The starting design is an antibody Fv, with a heavy chain (HC) and a light chain (LC), modelled against a mostly helical face of CdiI, a ribonuclease toxin immunity protein.

Target: MDFPIVLCNDFFPAQAFFNSMKDRDFISTLEEFAKGIGRGFDDAVCEFPGELVSEDQPFKGVKFYLFEDEVVLSKLDFLRVLEEACLIYIARHPGDRIRIEELLGLIEVRNDIFNDTGGK

Starting design: VH: EVQLVQSGAEVKKPGASVKVSCKASGYTLTINNPHWVRQAPGQGLEWMGRIPNLGRDTNYAQKFQGRVTMTRDTSISTAYMELSRLRSDDTAVYYCARAILYYWGQGTLVTVSS VL: QSVLTQPPSVSEAPRQRVTISCSGSSSNFGDLDFHWYQQLPGKAPKLLIYYNDERDAGVSDRFSGSKSGTSASLAISGLQSEDEADYYCAATDYSADTYVFGGGTKLTVL

Modelled complex:
Amino acid sequence: MDFPIVLCNDFFPAQAFFNSMKDRDFISTLEEFAKGIGRGFDDAVCEFPGELVSEDQPFKGVKFYLFEDEVVLSKLDFLRVLEEACLIYIARHPGDRIRIEELLGLIEVRNDIFNDTGGK
Amino acid sequence: EVQLVQSGAEVKKPGASVKVSCKASGYTLTINNPHWVRQAPGQGLEWMGRIPNLGRDTNYAQKFQGRVTMTRDTSISTAYMELSRLRSDDTAVYYCARAILYYWGQGTLVTVSS
Amino acid sequence: QSVLTQPPSVSEAPRQRVTISCSGSSSNFGDLDFHWYQQLPGKAPKLLIYYNDERDAGVSDRFSGSKSGTSASLAISGLQSEDEADYYCAATDYSADTYVFGGGTKLTVL
Repeated sequence: MDFPIVLCNDFFPAQAFFNSMKDRDFISTLEEFAKGIGRGFDDAVCEFPGELVSEDQPFKGVKFYLFEDEVVLSKLDFLRVLEEACLIYIARHPGDRIRIEELLGLIEVRNDIFNDTGGK
Repeated sequence: EVQLVQSGAEVKKPGASVKVSCKASGYTLTINNPHWVRQAPGQGLEWMGRIPNLGRDTNYAQKFQGRVTMTRDTSISTAYMELSRLRSDDTAVYYCARAILYYWGQGTLVTVSS
Repeated sequence: QSVLTQPPSVSEAPRQRVTISCSGSSSNFGDLDFHWYQQLPGKAPKLLIYYNDERDAGVSDRFSGSKSGTSASLAISGLQSEDEADYYCAATDYSADTYVFGGGTKLTVL
């Protein structure tokens, strides 16, 4: 398990997402997040509001789901978990710290990706 | 909604030191270190460095090595840049910035004159 | 150490299009990701374009970025008087762990 993150029970679908993520996919995942694009690892999926189709219920934050279970993390909760993942990655790849700082900063400043502000 | 507020303008004599502060309001991440950038009158932007991370990485521009120290106090969300042995060509506006240099402070004018 | 070269000034008429170039001299130029900043007089710089062609939220689609060959470019279409500013390209030099600004380009809308 490359990202052994532990979250509260209510956040288990988010925990499953990060626990399933592999080291080799981390930077590309951050790049997708900076564009408001989610990903899936095994059966755990991460979705941003801008990815909704017309019949989906809107949300603010980031949705994680695992089969029937789902949770929406607030922007702050998402960024805290993502920072933890960044620290784990940097400990293994200290030469990437500047790139990780830049990508996390981009995600932090992009309020629009956490809100359904566009039509689909 | 993140705002960076810098300390006020300073006038210094050659040979002195200056310490500029930059306080972040709102949410800040512990691994997202501030950068410092200066701009001399009528000149372009010049990157000075960022707070060194853990380990052996050096994050200061070579021009400022040995004269600059960048620190942070996370308990008050404040970063500092100290430049020593000032000379007249250090007269500039000094900015803090973070997040791929998206958030910028308002700038701090440091004037070095005799 | 990377150096980013920009023309010192460009000018063009209102409603026209202008392109501002940015050329790297680093041996790893092809590995760099370029950012573009606008600086209005007396103001801090403002990020317009990041990672070559991604527009910041709230930035008009009149602004676009691209990277081709040894050059990065900022294009501004439909020029307006409020576009008069200094424009800087920037990049992270990951091999030296430094951030580099171009010399800046003053845009005049005639």

Residues are numbered sequentially along each chain, not by an antibody scheme, and any without an HC or LC tag belongs to the target. All structures and binding outcomes here are computed, and none has been measured.

CDR-H1 lies across the target's helices, with HC Tyr27, Leu29 and Ile31 against a surface that includes Leu76, Leu79, Glu83, Leu87 and Leu104. HC Arg50 forms a salt bridge with Glu101 but also sits near the like-charged Arg97. CDR-H3 covers Gly105, Leu106 and Val109, while the light chain reaches Ile98, Glu102, Leu103 and Arg110.

## HC position 32

Is the HC N32V mutant a better binder than the starting design? Yes, it is predicted to bind better, and it becomes the running best.

In CDR-H1, HC Asn32 hydrogen bonds to Glu108. Valine gives that up and packs against Leu104 and Gly105. A glycine leaves a shallow hollow on a helix, and a small nonpolar side chain probably suits it better than an amide. Glu108 finds another partner in the backbone of HC Leu29, and LC Tyr51 gains a hydrogen bond to Glu102.

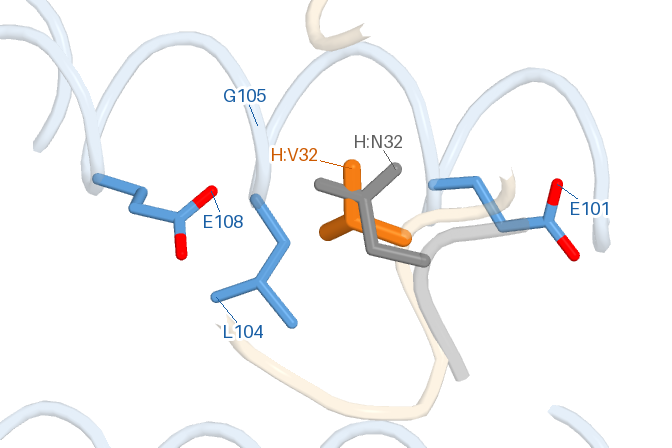
HC N32V beside Glu101, Leu104, Gly105 and Glu108, with the old side chain gray, the new one orange and target residues blue. Here and below, any dashes link polar atoms that lie close in one sampled model; the text counts only contacts that most of the models share.

## HC positions 52 and 55, LC position 29

Are HC P52A, HC G55D and LC F29V together beneficial, detrimental or neutral? The prediction is beneficial, and all three are carried forward.

None of the old residues has a steady hold on the target. Now, in CDR-H2, HC Asp55 forms a salt bridge with Arg97 and HC Ala52 just grazes that arginine, while LC Val29 stays off the interface. HC Ile31 also reaches Cys86, although the HC Thr30 side chain loses its hydrogen bond to Glu83, and LC Tyr51 its bond to Glu102. The new charge pair is an appealing explanation, but this mutant cannot apportion the credit.

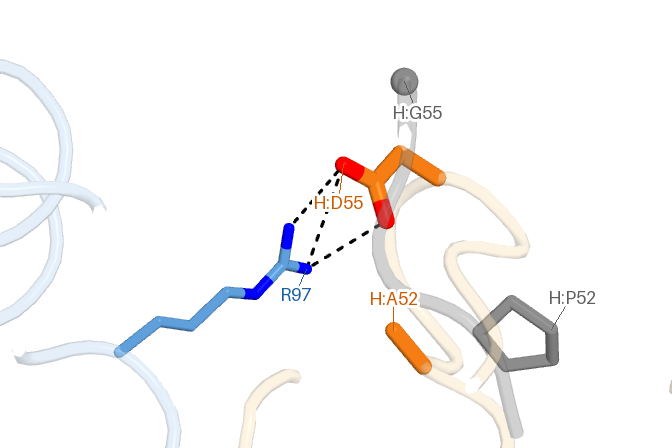
HC G55D and P52A near Arg97, with the old binder laid onto the new pose.

## HC position 30

Which way does affinity move with HC T30K? Downward, in the model, so the threonine stays.

A lysine near Glu83 might seem to promise a salt bridge, but none appears. Both residues bond to Glu83 through the backbone. Elsewhere, HC Ile31 loses Cys86 and HC Asp57 loses a salt bridge with Arg97, while LC Asp33 pairs with Arg99 and LC Tyr51 regains Glu102. These mixed changes don't clearly explain the drop, though the compact, branched threonine may support the loop's shape better.

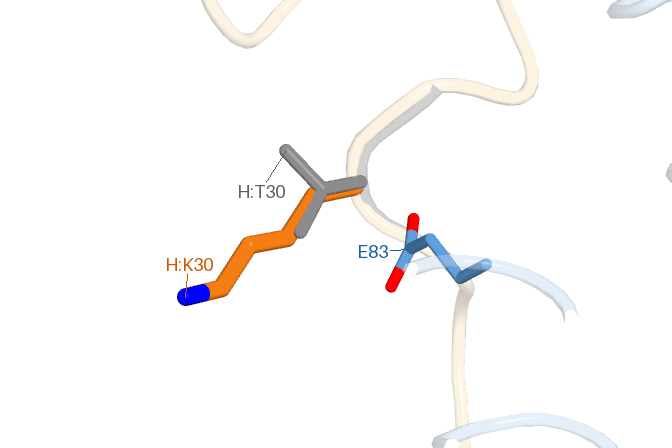
HC T30K next to Glu83.

## HC position 29

Does HC L29Y improve on the running best? No, it is predicted to bind far worse.

HC Leu29 nestles among Leu79, Glu83, Leu104 and Glu108, spanning two helices. Tyrosine keeps Leu79 and Glu108 and picks up Leu76, but lets go of Glu83 and Leu104. HC Val32 comes away from Leu104 too. The likely reading is that the ring is too large for leucine's niche, and accommodating it loosens the neighboring packing.

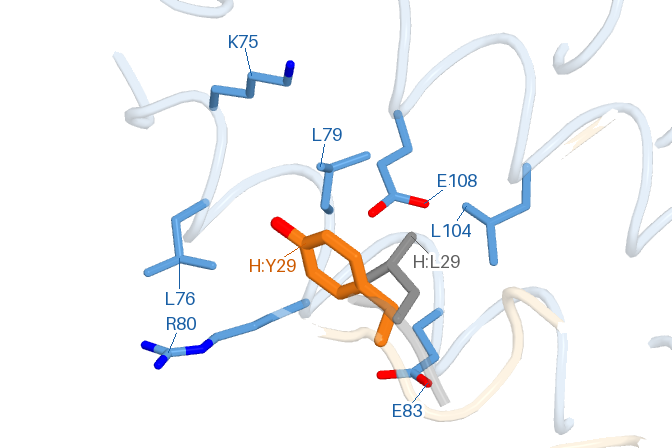
HC L29Y among Leu76, Leu79, Glu83, Leu104 and Glu108.

## HC position 55

Does HC D55W help, hurt or make no difference? It hurts predicted binding, and the aspartate is kept.

Tryptophan trades the Arg97 salt bridge for packing on Leu87, Ile90 and Arg97. The light chain gains contacts with Arg99 and Glu102, while HC Ile31 slips off Cys86. The extra touching surface evidently doesn't pay for what is lost. With HC Arg50 already near Arg97, a negative charge may be especially useful here.

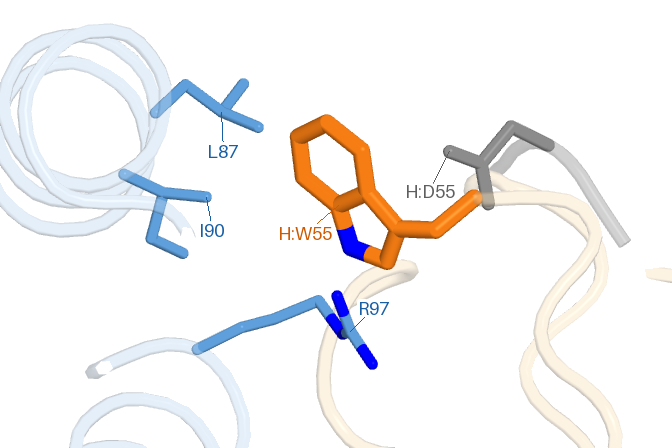
HC D55W with Leu87, Ile90 and Arg97.

## HC position 31

Where does HC I31L take the affinity? Upward, by the prediction, making this mutant the running best.

HC Ile31 bonds to Glu83 through its backbone and packs on Glu83, Cys86, Leu87 and Leu104. Leucine keeps all of this and adds Ile90. The two side chains are the same size, but leucine branches farther from the backbone, which plausibly lets it fill this greasy pocket more fully. The gain comes despite the loss of the salt bridge between HC Asp57 and Arg97.

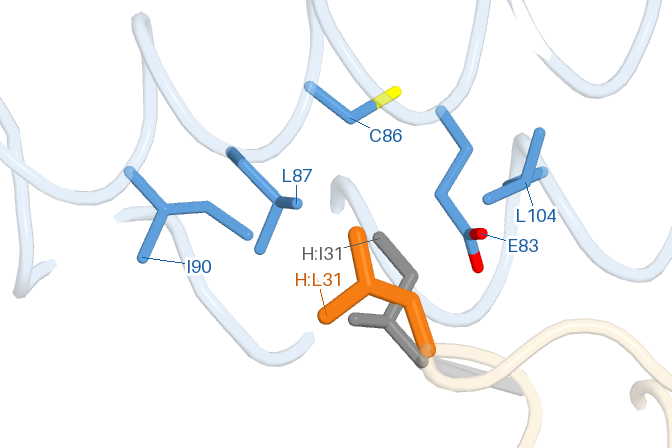
HC I31L with Glu83, Cys86, Leu87, Ile90 and Leu104.

## LC position 28

Is LC N28D a better binder than the running best? No, the two are predicted to be about equal, so the asparagine stays.

This CDR-L1 position makes no lasting contact with the target as either amide or acid, so the new charge has no partner there.

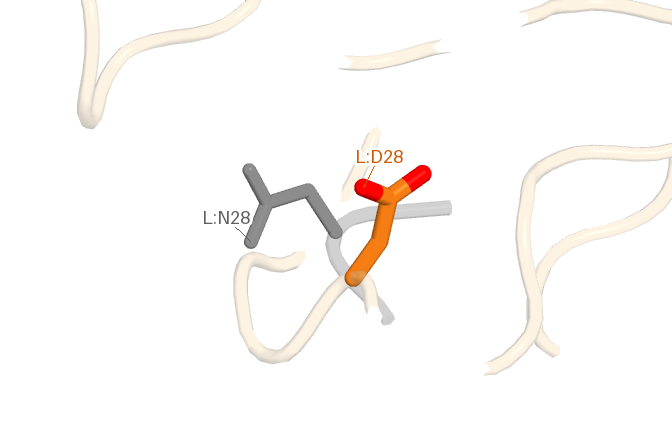
LC N28D, with no target residue close enough to draw.

## LC position 31

Is LC D31N a gain, a loss or neutral? It computes as neutral and is not adopted.

This is the reverse swap, removing a charge from the same loop. Neither residue engages the target steadily, which fits the flat result.

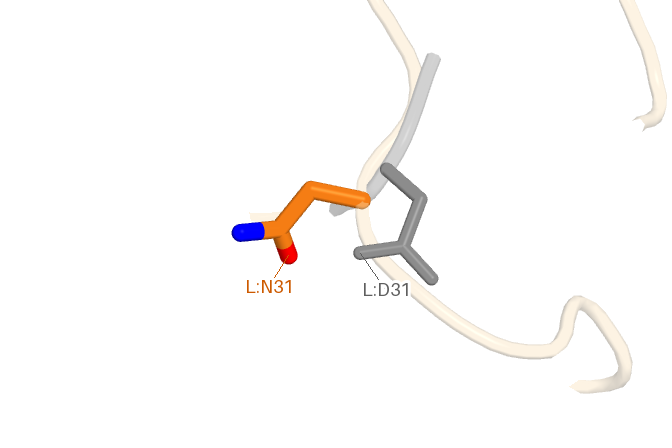
LC D31N, with no target residue in drawing range.

## LC positions 30, 31 and 97

Which way does affinity go with LC G30E, D31N and D97G combined? The predicted affinity stays about where it is, and the running best is unchanged.

LC positions 30 and 31 are off the interface before and after. In CDR-L3, LC Asp97 rests against Ile98, which glycine only brushes. Either that contact matters little or the mutations offset each other.

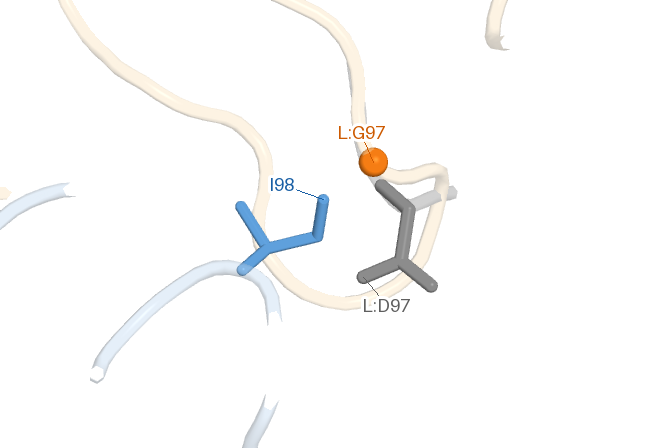
LC D97G, from the combined mutant, beside Ile98.

## LC position 30

Does LC G30E alone beat the running best? No, the model puts them about level.

Glutamate adds length and charge where glycine has no side chain, yet finds no stable partner on the target. The mutation is left behind.

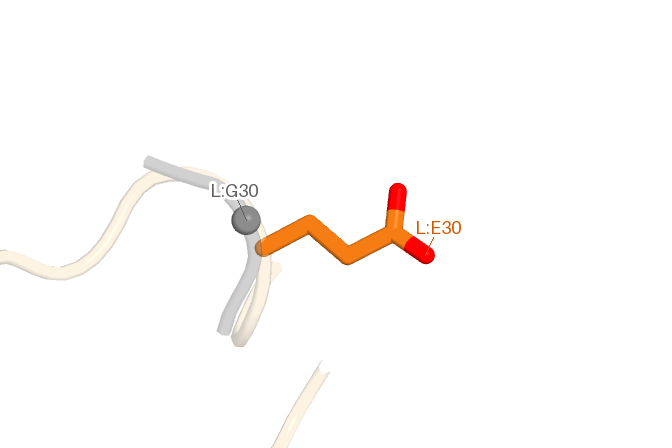
LC G30E, with no target residue near enough to show.

## LC position 97

Is LC D97G alone helpful, harmful or neutral? Neutral, as predicted here, and the aspartate remains.

The contact with Ile98 again fades, and HC Arg50 stops packing on Ile98 as well. An acid against a hydrocarbon side chain is no special match, so there may be little to lose. It also suggests that the earlier combination hid no sizeable opposing effects.

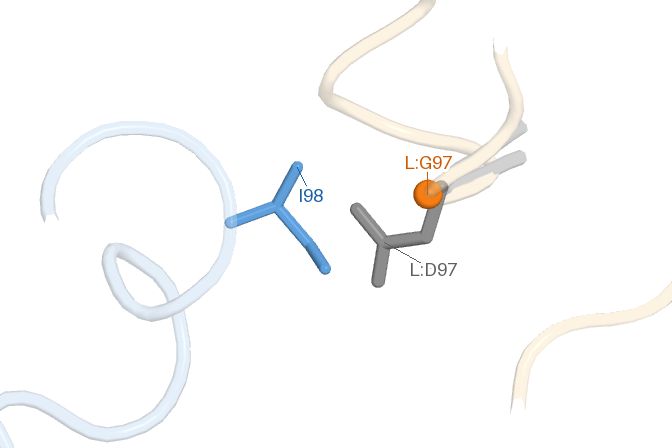
LC D97G on its own, beside Ile98.

## HC position 54, LC positions 28 and 97

How does affinity move with HC L54Y, LC N28D and LC D97G? The computed affinity falls, and none is kept.

In CDR-H2, HC Leu54 only skims Leu87 and Arg97, whereas tyrosine settles against Leu87. LC Asp28 remains out of contact, and LC Gly97 hardly reaches Ile98. Both light-chain mutations are neutral alone, so suspicion falls on the tyrosine, though it is not tested by itself and its contacts don't explain the loss.

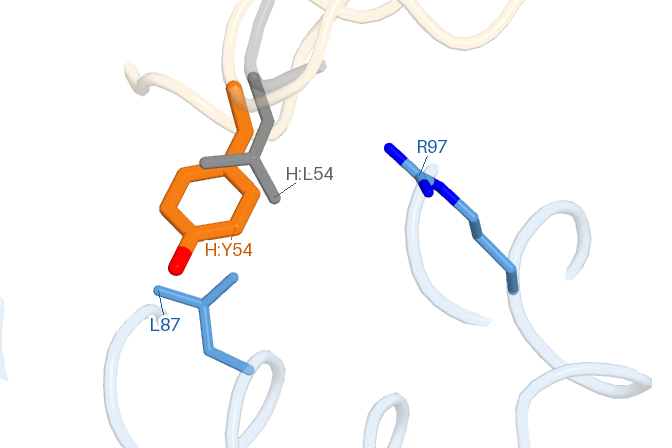
HC L54Y near Leu87 and Arg97.

## HC positions 27, 31 and 99

Do HC Y27D, L31N and A99I make a better binder than the running best? No, this mutant is predicted to be far worse.

The whole pose shifts. HC Tyr27 lay on Leu76, but aspartate only grazes Leu87. HC Asn31 abandons leucine's pocket for a faint touch on Glu101. In CDR-H3, HC Ala99 sat over Gly105, while isoleucine ends up loosely near Leu76, Glu83 and their neighbors. HC Leu29, Thr30 and Val32 lose their holds on Glu108, Glu83 and Gly105, respectively. Polar residues on a greasy surface and added bulk over a glycine are both plausible causes, but they can't be separated here.

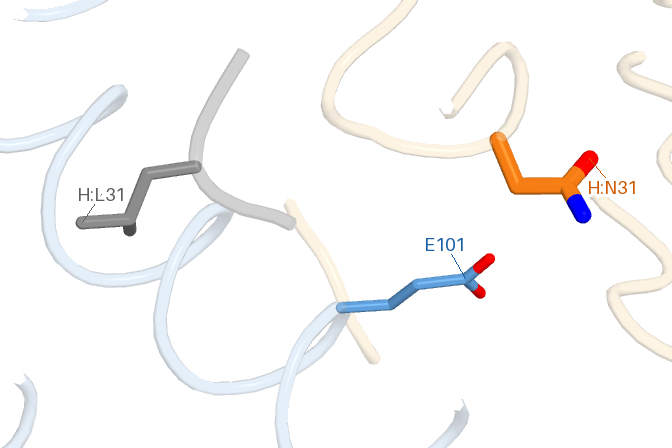
HC L31N near Glu101, with the old binder laid onto the new pose.

## LC position 57

Is LC A57Y beneficial, detrimental or neutral? The prediction is neutral, so the alanine stays.

Both residues at this CDR-L2 position lean on Asp112. The larger ring finds no further partner, probably because it sits at the rim of the interface.

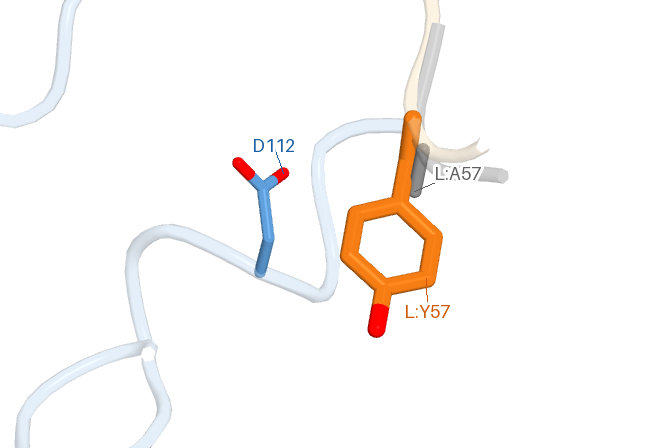
LC A57Y beside Asp112.

## What this target wants

The best design overall carries HC I31L, N32V, P52A and G55D, plus LC F29V. It is predicted to bind far better than the start, with a confidently modelled interface.

Final design: VH: EVQLVQSGAEVKKPGASVKVSCKASGYTLTLVNPHWVRQAPGQGLEWMGRIANLDRDTNYAQKFQGRVTMTRDTSISTAYMELSRLRSDDTAVYYCARAILYYWGQGTLVTVSS VL: QSVLTQPPSVSEAPRQRVTISCSGSSSNVGDLDFHWYQQLPGKAPKLLIYYNDERDAGVSDRFSGSKSGTSASLAISGLQSEDEADYYCAATDYSADTYVFGGGTKLTVL

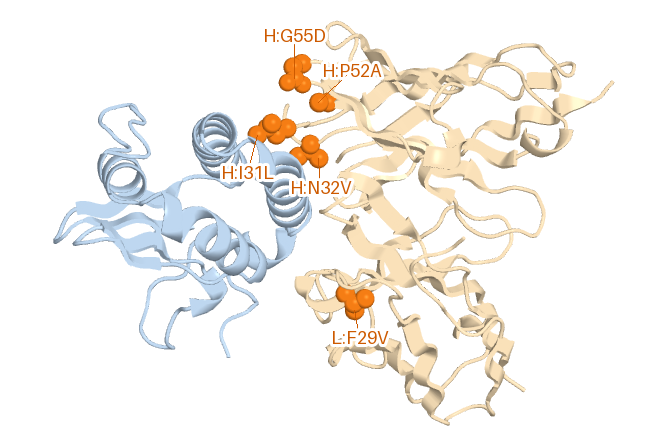
The final complex, with the target pale blue, the binder pale orange and side chains that differ from the start as orange spheres.

The predictions favor a CDR-H1 with well-fitted aliphatic side chains: leucine at HC 29 between Leu79 and Leu104, leucine at HC 31 reaching Cys86, Leu87 and Ile90, and valine at HC 32 over Leu104 and Gly105. They prefer threonine to lysine at HC 30, whose backbone holds Glu83, and aspartate to tryptophan at HC 55, facing Arg97.

Other modelled contacts persist without being tested individually. HC Asn33 and Arg50 meet Glu101, LC Thr92 and Tyr94 bond to Glu102, and HC Ile100, Tyr102 and Tyr103 join LC Tyr50 and Tyr51 over the nonpolar patch around Leu106 and Val109.

The predictions discourage large aromatics at HC 29 and 55, and probably at HC 54, as well as making HC 27 and 31 polar while enlarging HC 99. The mutations tried at LC 28, 30, 31, 57 and 97 barely move predicted binding. Where the heavy chain meets these helices, matching shape and charge appears to count for more than adding bulk.